Client: The target is a redoxin domain-containing protein from Maridesulfovibrio: MNKLIPTFLLLAIFLGTAAYAEPPQKGDPFPNITLSGKLSAAQQNYLGINEDGPLNIAAIDAEFIIIEIYSMYCPHCQKEAPAVNNLYDKLKNSKTGNRMKLIGIGAGNSEFEIDFFKKKYKIKFPLFEDGDLSIHTATGEAGTPHFFLIHNINGKLKTVYSHKGRMGNPVDFLKSLKEAAGI

The starting nanobody, numbered sequentially, is: QVQLQESGGGLVQAGGSLRLSCAASGNIYIIILSGWYRQAPGKEREFVASINLIGGTRYADSVKGRFTISRDNAKNTVYLQMNSLKPEDTAVYYCAVAAILDDNGIPTRRYWGQGTQVTVSS

Modelled complex:
């Protein structure tokens, strides 16, 4: 009696384009997205990178990554910009800032829109383009602004906080982020 | 909410042309990005072309030079002119928009059309 050995299908399912019905929540994996944008030398140092060109989000030299999904056309995002700058300042001036880095991703925004927003609202943290909405689609088509906190565990990305809308008081928001991170 | 009505699909011989239209209606404050995607049988949906609010366009490498995206802001309509069509362009073509629906300023999500079949015979 001849026995066919079952084929082991170790298929890495191609889910790089998978869309969530909603943004990733606490405990969900976070998609391994590619970031595009021009960074100043200071911003490269902030993220612990030395590379030109596209950046894998897991290559950011931080245990935790705070992501603001925003749009230049979003009035709430425009109003939120001072508070997010304040959050950046508090991170930069604390021990927490060594473990936790802040970036922004401009949903539907090209390099022009990123640069305009950066200059107009004096954005201090790195901003990345998403002109084709590929990142926005992969991260659940969140209304803007939306904040994620991502735990980078040796290149494996896990969502530990997901927040719809404006942050409120930056001090309290940072406390919420630290609590979610367990630090 | 937003409704998208696609039209202009059909059967065409290789080398031929089609023009797709997608009319958006509903409670829309502003459309920040309009685009076309396609899905062939047994394949994942893929990006084809997009046009943003300031007129910037993007194209998939496979369609550059053959397809042109354009937009009529007065009609909230986006177009895809498809020239020099090939059998590998055969797919269901989907219109998608990212829109801000109210003065919250939050794009609530991307909205998708139902799709229109494009078939290119050899």
């Amino acid at each position: 009696m001849n026995k066919l050995i079952p084929t082991f299908l170790l298929l890495a399912i191609f889910l790089g384009t998978a869309a969530y019905a909603e943004p990733p929540q606490k405990g969900d994996p976070f998609p391994n997205i590619t970031l595009s944008g021009k960074l100043s030398a200071a911003q490269q140092n902030y993220l612990g990178i030395n590379e030109d060109g596209p950046l894998n989000i897991a290559a950011i030299d931080a245990e935790f990554i705070i992501i603001e999904i925003y749009s230049m056309y979003c009035p709430h995002c425009q109003k939120e910009a001072p508070a997010v700058n304040n959050l950046y300042d508090k991170l930069k001036n604390s021990k927490t800032g060594n473990r936790m880095k802040l970036i922004g991703i401009g949903a539907g925004n090209s390099e022009f829109e990123i640069d305009f927003f950066k200059k107009k609202y004096k954005i201090k943290f790195p901003l990345f383009e998403d002109g084709d909405l590929s990142i926005h689609t992969a991260t659940g088509e969140a209304g803007t602004p939306h904040f994620f906190l991502i735990h980078n565990i040796n290149g494996k990305l896990k969502t530990v906080y997901s927040h719809k809308g404006r942050m409120g008081n930056p001090v309290d928001f940072l406390k919420s982020l630290k609590e979610a991170a367990g630090i | 909410q937003v409704q998208l009505q696609e039209s202009g699909g059909g059967l065409v011989q290789a080398g031929g042309s089609l023009r797709l239209s997608c009319a958006a209606s509903g409670n829309i404050y502003i459309i920040i990005l309009s685009g076309w995607y396609r899905q062939a049988p047994g394949k994942e949906r893929e990006f084809v072309a997009s046009i943003n609010l300031i007129g910037g366009t993007r194209y998939a490498d496979s369609v550059k030079g053959r397809f042109t995206i354009s937009r009529d802001n007065a009609k909230n309509t986006v177009y895809l002119q498809m020239n020099s069509l090939k059998p590998e362009d055969t797919a269901v073509y989907y219109c998608a928009v990212a829109a801000i629906l109210d003065d919250n300023g939050i794009p609530t999500r991307r909205y998708w059309g139902q799709g229109t079949q494009v078939t290119v015979s050899s």

Consultant: Every structure and change in binding described here is predicted, not measured.

Client: Binder L53 in CDR2 rests on target Y73, and T108 in CDR3 grazes target E141 and G143. Is binding gained or reduced with L53->Y + T108->K?

Consultant: Neither; predicted binding is about unchanged, so the starting design remains the baseline. Y53 still meets target Y73, and K108 only brushes target E141. The pose shifts, bringing binder I30 against target Y73 and binder I54 against target E113, with no net benefit.

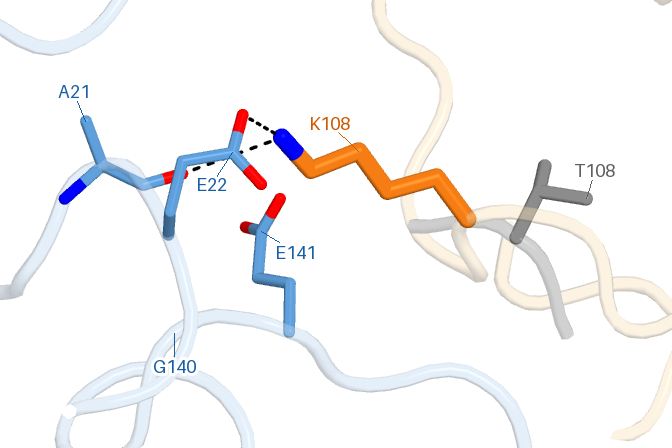
T108->K near target E22 and E141, with the old side chain gray, the new one orange and target residues blue. In every panel, a dashed line is a polar contact in that particular model; the description keeps to bonds found in a majority of the models.

Client: Binder I54 lies against target F112, while G105 skims target C74, P75, H76 and T144. What's I54->K + G105->Y likely to do to binding?

Consultant: Likely diminish it, so the baseline stays. The variant has no reliable bound arrangement. A charge may suit the phenylalanine contact poorly, or tyrosine may crowd the loop, but the effects can't be separated.

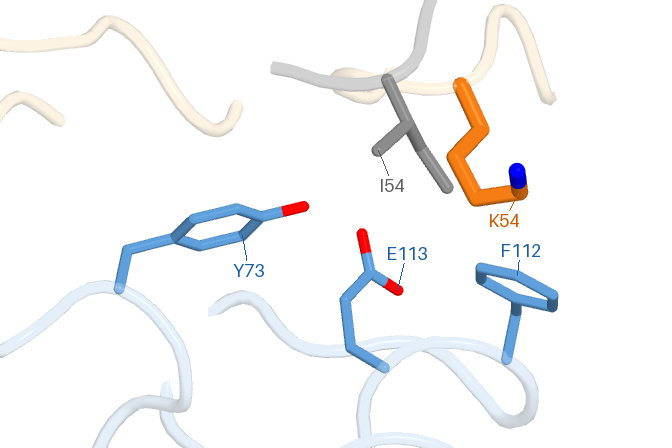
I54->K beside target Y73, F112 and E113.

Client: Binder L53 contacts target Y73, and P107 sits against target T144. Does the L53->Y + P107->S variant still hold onto the target as well as before?

Consultant: Yes, and it's predicted to hold even better, becoming the baseline. Y53 stays on target Y73, joined by binder I30, while S107 only grazes target G143 and T144. Removing proline may let CDR3 settle more comfortably, though neither substitution is tested alone.

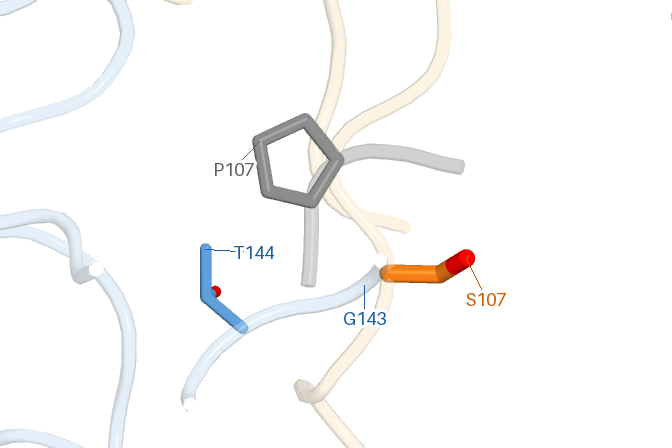
P107->S near target G143 and T144, with the old binder laid onto the new pose.

Client: Binder R110 in CDR3 hydrogen-bonds to target T137. Is the R110->W variant worth pursuing for binding?

Consultant: No, it's predicted to bind worse. W110 leans on target L133 and E141, and the backbone of binder G105 gains a hydrogen bond to target H76. Those additions apparently don't make up for losing a flexible, positive hydrogen-bond donor near acidic target residues.

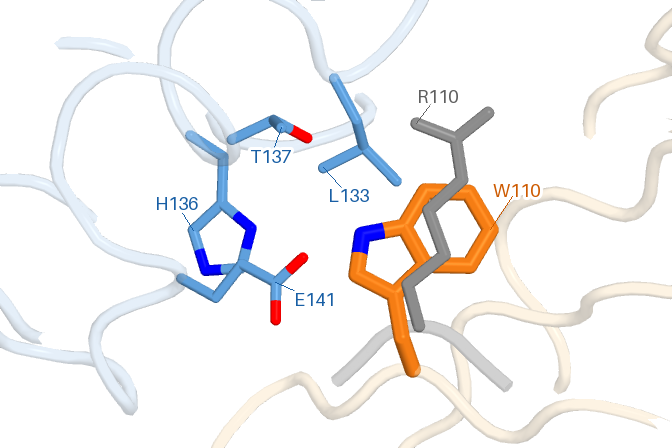
R110->W among target L133, H136, T137 and E141.

Client: The backbone of binder N104 in CDR3 hydrogen-bonds to target H76. Classify the effect of N104->T on interface affinity: enhancing, neutral, or detrimental?

Consultant: Neutral, as modelled, so asparagine stays. The pose shifts and T104 makes no lasting contact, suggesting that the bond is dispensable or that the shift compensates.

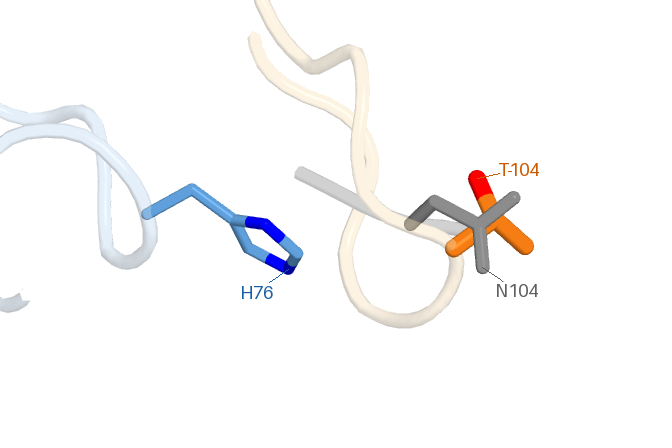
N104->T next to target H76.

Client: Binder L33 in CDR1 nestles against target D132 and L133. Is the L33->K variant worse at binding than the baseline?

Consultant: Yes, far worse in the prediction, and no dependable pose emerges. Although the nearby aspartate might seem to invite lysine, this spot probably needs nonpolar packing, and burying a charge is costly.

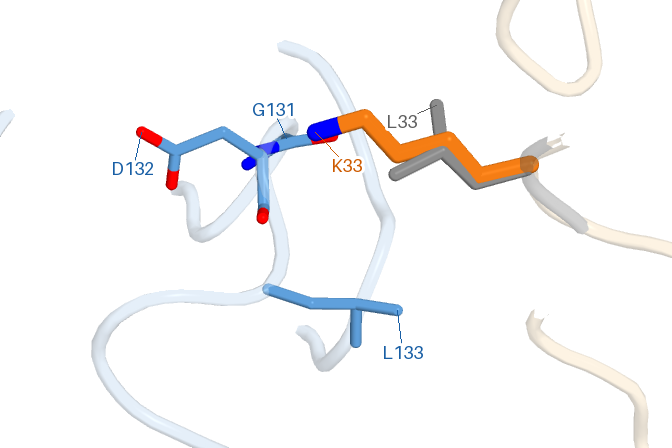
L33->K near target G131, D132 and L133, with the variant laid onto the earlier design's pose.

Client: Binder Y53 rests on target Y73. Is binding gained or reduced with Y53->W?

Consultant: Reduced, by prediction, so tyrosine stays. W53 still meets target Y73, and the contacts don't explain the loss. The larger ring may simply fit less well.

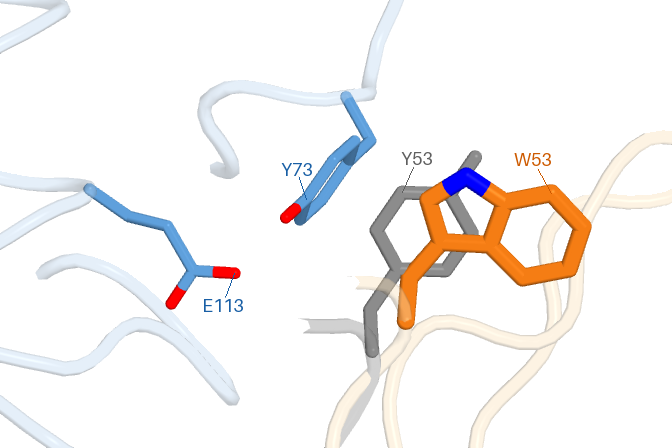
Y53->W beside target Y73 and E113.

Client: Binder N104 has its backbone bond to target H76, and T108 lightly touches target S71, H136 and E141 through T144. What's N104->S + T108->L likely to do to binding?

Consultant: Likely enhance it, and both substitutions enter the baseline. S104 has no persistent contact, whereas L108 settles against target A107 and T144. Leucine plausibly fills space that the shorter, polar threonine leaves open, although this pair alone can't assign credit.

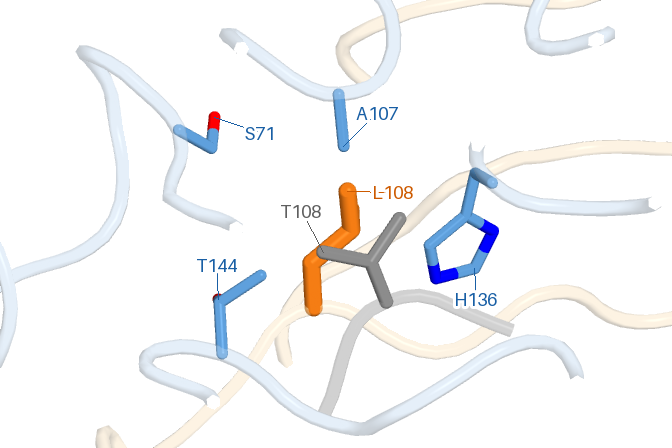
T108->L among target S71, A107, H136 and T144.

Client: Binder I106 leans on target H76, and L108 on target A107 and T144. Does the I106->L + L108->R variant still hold on as well as before?

Consultant: Yes, about as well in the model, so the baseline is unchanged. The pose shifts: L106 contacts target H136 and T144, hydrogen-bonding to the latter, while R108 forms a salt bridge with target E22 and bonds to the backbones of target A21 and G140. However, binder I32 leaves target G108, and binder R58 loses its salt bridge to target E129. Gains and losses seem to cancel.

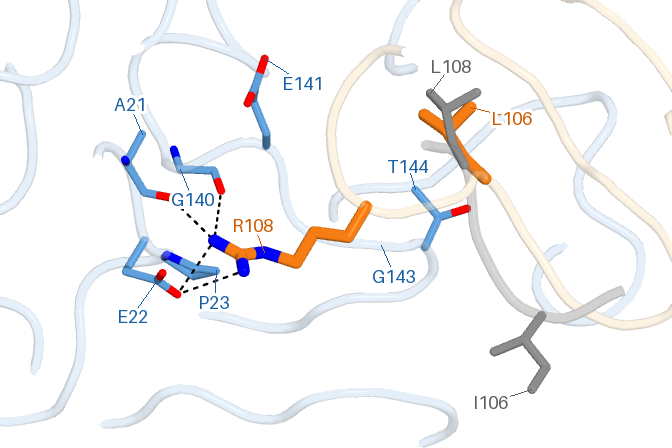
I106->L + L108->R near target A21, E22, G140 and T144, with the old binder laid onto the new pose.

Client: Binder I100 in CDR3 sits against target Y73 and C74. Is the I100->Y variant worth pursuing for binding?

Consultant: Yes, it's predicted to bind better and becomes the baseline. Y100 reaches target S71 and hydrogen-bonds to target T144. Binder G105 also bonds to T144, and binder R110 to the backbone of target D132, though binder L33 and L108 lose contact with target L133 and T144, respectively. A ring tipped with a hydroxyl probably suits this partly polar patch.

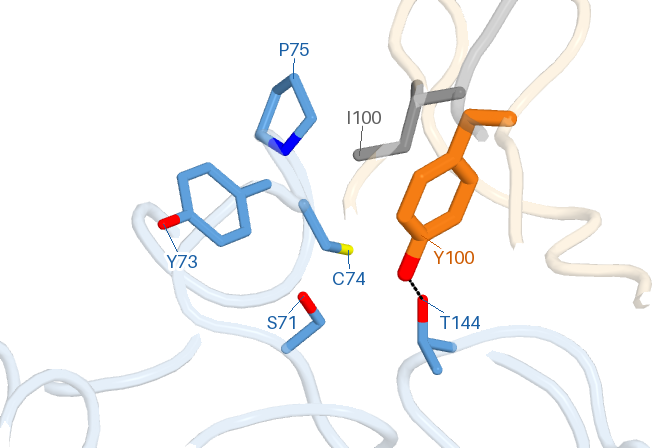
I100->Y among target S71, Y73, C74 and T144.

Client: Binder I106 touches target H76 and pairs backbones with target T144, while L108 contacts target A107 and H136. Is I106->Q + L108->W enhancing, neutral, or detrimental for affinity?

Consultant: Neutral, as computed, and neither is kept. Q106 lies along target G143 and K164 and bonds to the backbones of target T144 and P145. W108 covers target A107, L133 and H136, hydrogen-bonding to the histidine. Neighboring bonds rearrange too, so the new contacts may merely replace old ones.

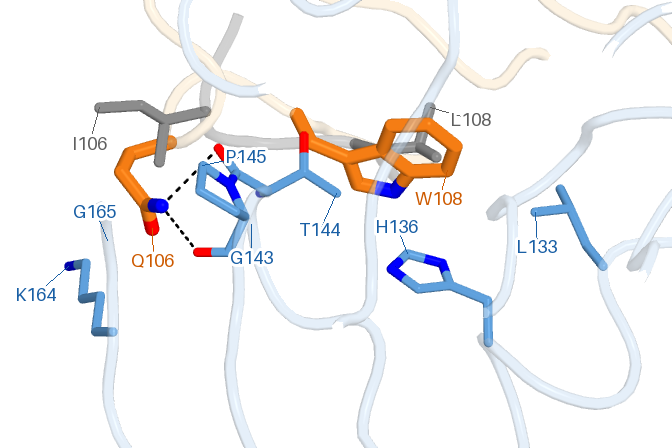
I106->Q + L108->W near target L133, H136, T144, P145 and K164.

Client: Binder N52 in CDR2 hydrogen-bonds to target S110, and Y100 engages target S71 and T144. Is the N52->Y + Y100->D variant worse at binding than the baseline?

Consultant: Yes, it's expected to be far worse. Y52 contacts target S110 and G131, but D100 finds no stable partner. Binder I106 also loses target H76 and T144, and binder L108 loses target H136. Trading the ring for a short, charged side chain may unseat CDR3, though Y52 could share the blame.

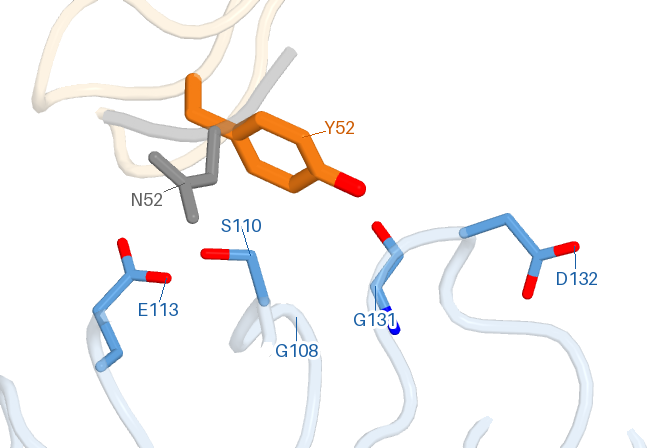
N52->Y near target S110, G131 and D132.

Client: In the current baseline, binder S104 makes a backbone hydrogen bond to target H76. Is binding gained or reduced with S104->G?

Consultant: Gained, according to the prediction, and glycine joins the baseline. G104 only skims target P75 and H76, and binder G105 loses its bond to target T144, so contacts don't account for the gain. Glycine may allow a less strained turn.

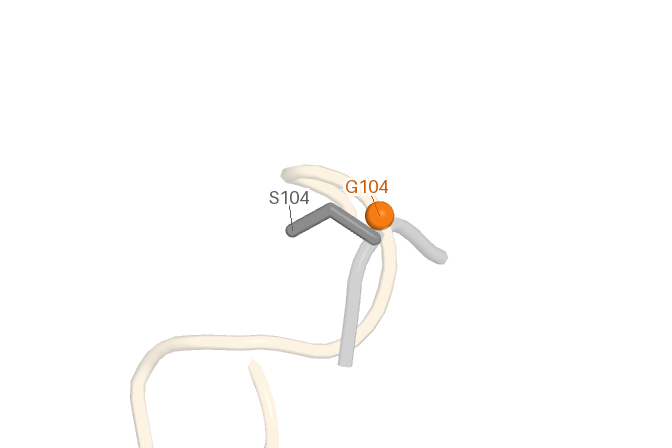
S104->G, with no target residue close enough to be drawn.

Client: Binder R109 forms a salt bridge with target E141. What's R109->L likely to do to binding?

Consultant: Likely nothing, so arginine remains. L109 rests against target E141, and the backbone of binder G104 bonds to target H76. The salt bridge may contribute little, or these contacts may offset its loss.

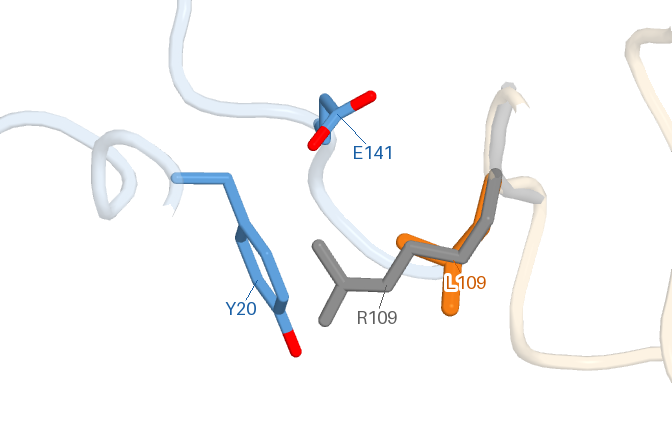
R109->L beside target Y20 and E141.

Client: Binder R58 in CDR2 lies on target G131 and bonds to its backbone, while I106 engages target H76 and T144. Does the R58->P + I106->N variant still hold on as well as before?

Consultant: No, it's predicted to hold on far less well. N106 keeps the backbone pairing with target T144, but P58 has no consistent contact, the pose shifts, and binder I32 leaves target G108. Proline removes arginine's reach and may distort the strand, making it the likelier culprit, though its effect isn't isolated.

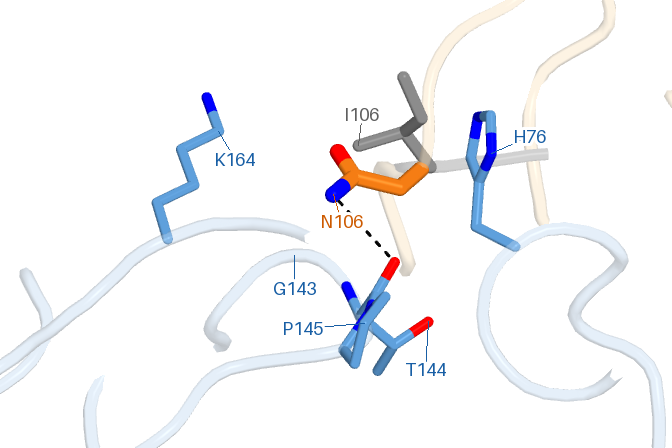
I106->N near target H76, G143 and T144.

Client: Binder G104 just brushes target P75 and H76. Is the G104->L variant worth pursuing for binding?

Consultant: No, modelled binding is worse, even though the L104 backbone bonds to target H76. This again suggests that freedom to turn matters more here than that bond.

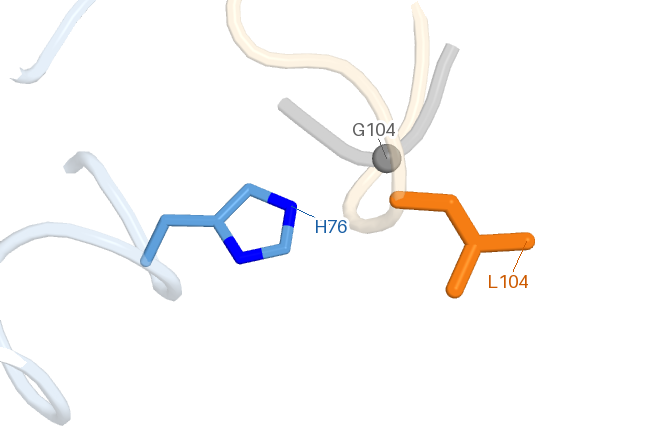
G104->L next to target H76.

Client: Binder L108 rests against target H136. How would you classify L108->T: enhancing, neutral, or detrimental?

Consultant: Detrimental, with a large predicted loss of affinity. T108 only grazes target H136, E141 and A142. Binder I32 loses target G108, although binder L33 regains target L133. This lone reversal supports leucine's part in the earlier paired gain, probably through its longer nonpolar reach.

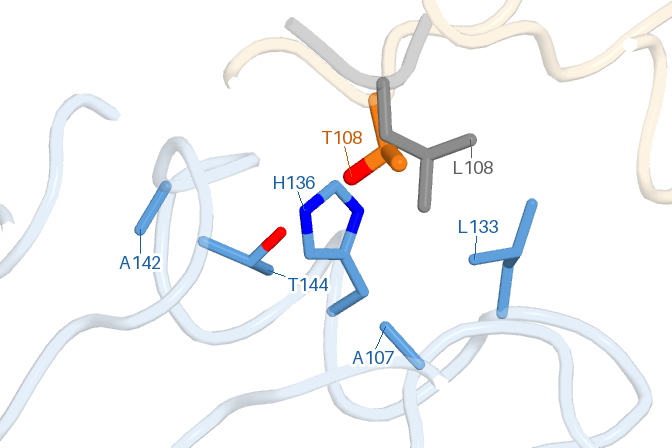
L108->T among target A107, L133, H136, A142 and T144.

Client: Which design comes out best overall?

Consultant: The one carrying L53->Y + I100->Y + N104->G + P107->S + T108->L. It's predicted to bind far better than the start, with a confidently modelled interface: QVQLQESGGGLVQAGGSLRLSCAASGNIYIIILSGWYRQAPGKEREFVASINYIGGTRYADSVKGRFTISRDNAKNTVYLQMNSLKPEDTAVYYCAVAAYLDDGGISLRRYWGQGTQVTVSS

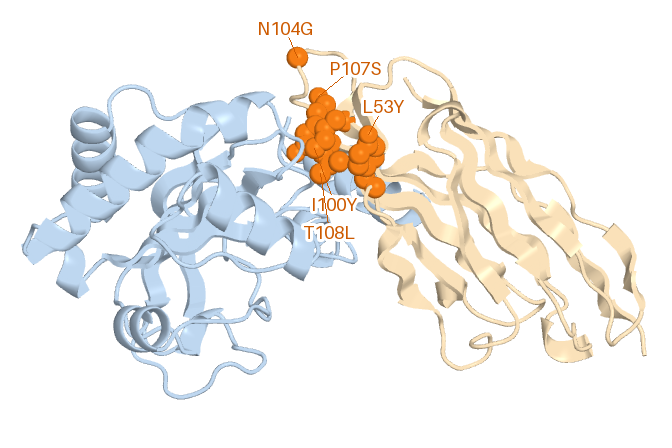
The whole final complex, with the target pale blue, the binder pale orange and side chains that differ from the start as orange spheres.

Client: What does this target want from a binder?

Consultant: The predictions favor nonpolar and aromatic packing around target Y73, supplied by binder I30, I32 and Y53, with binder I54 on target F112 and binder L33 beside target D132. In CDR3, they favor tyrosine at 100, reaching target S71, C74 and T144, and leucine at 108 against target H136. Glycine does best among the residues tried at binder 104, and serine at 107 is favored alongside Y53. Binder I106 pairs backbones with target T144, while binder R58 and R110 bond to the backbones of target G131 and D132.

In the binder, the predictions argue against lysine at 33, tryptophan at 53 or 110, leucine at 104 and threonine at 108. Lysine at 54, proline at 58 and aspartate at 100 are suspect, but appear only in pairs. Position 109 tolerates leucine, and larger residues at 108 bring no net gain in the pairs tried, so extra contacts alone don't ensure better predicted binding.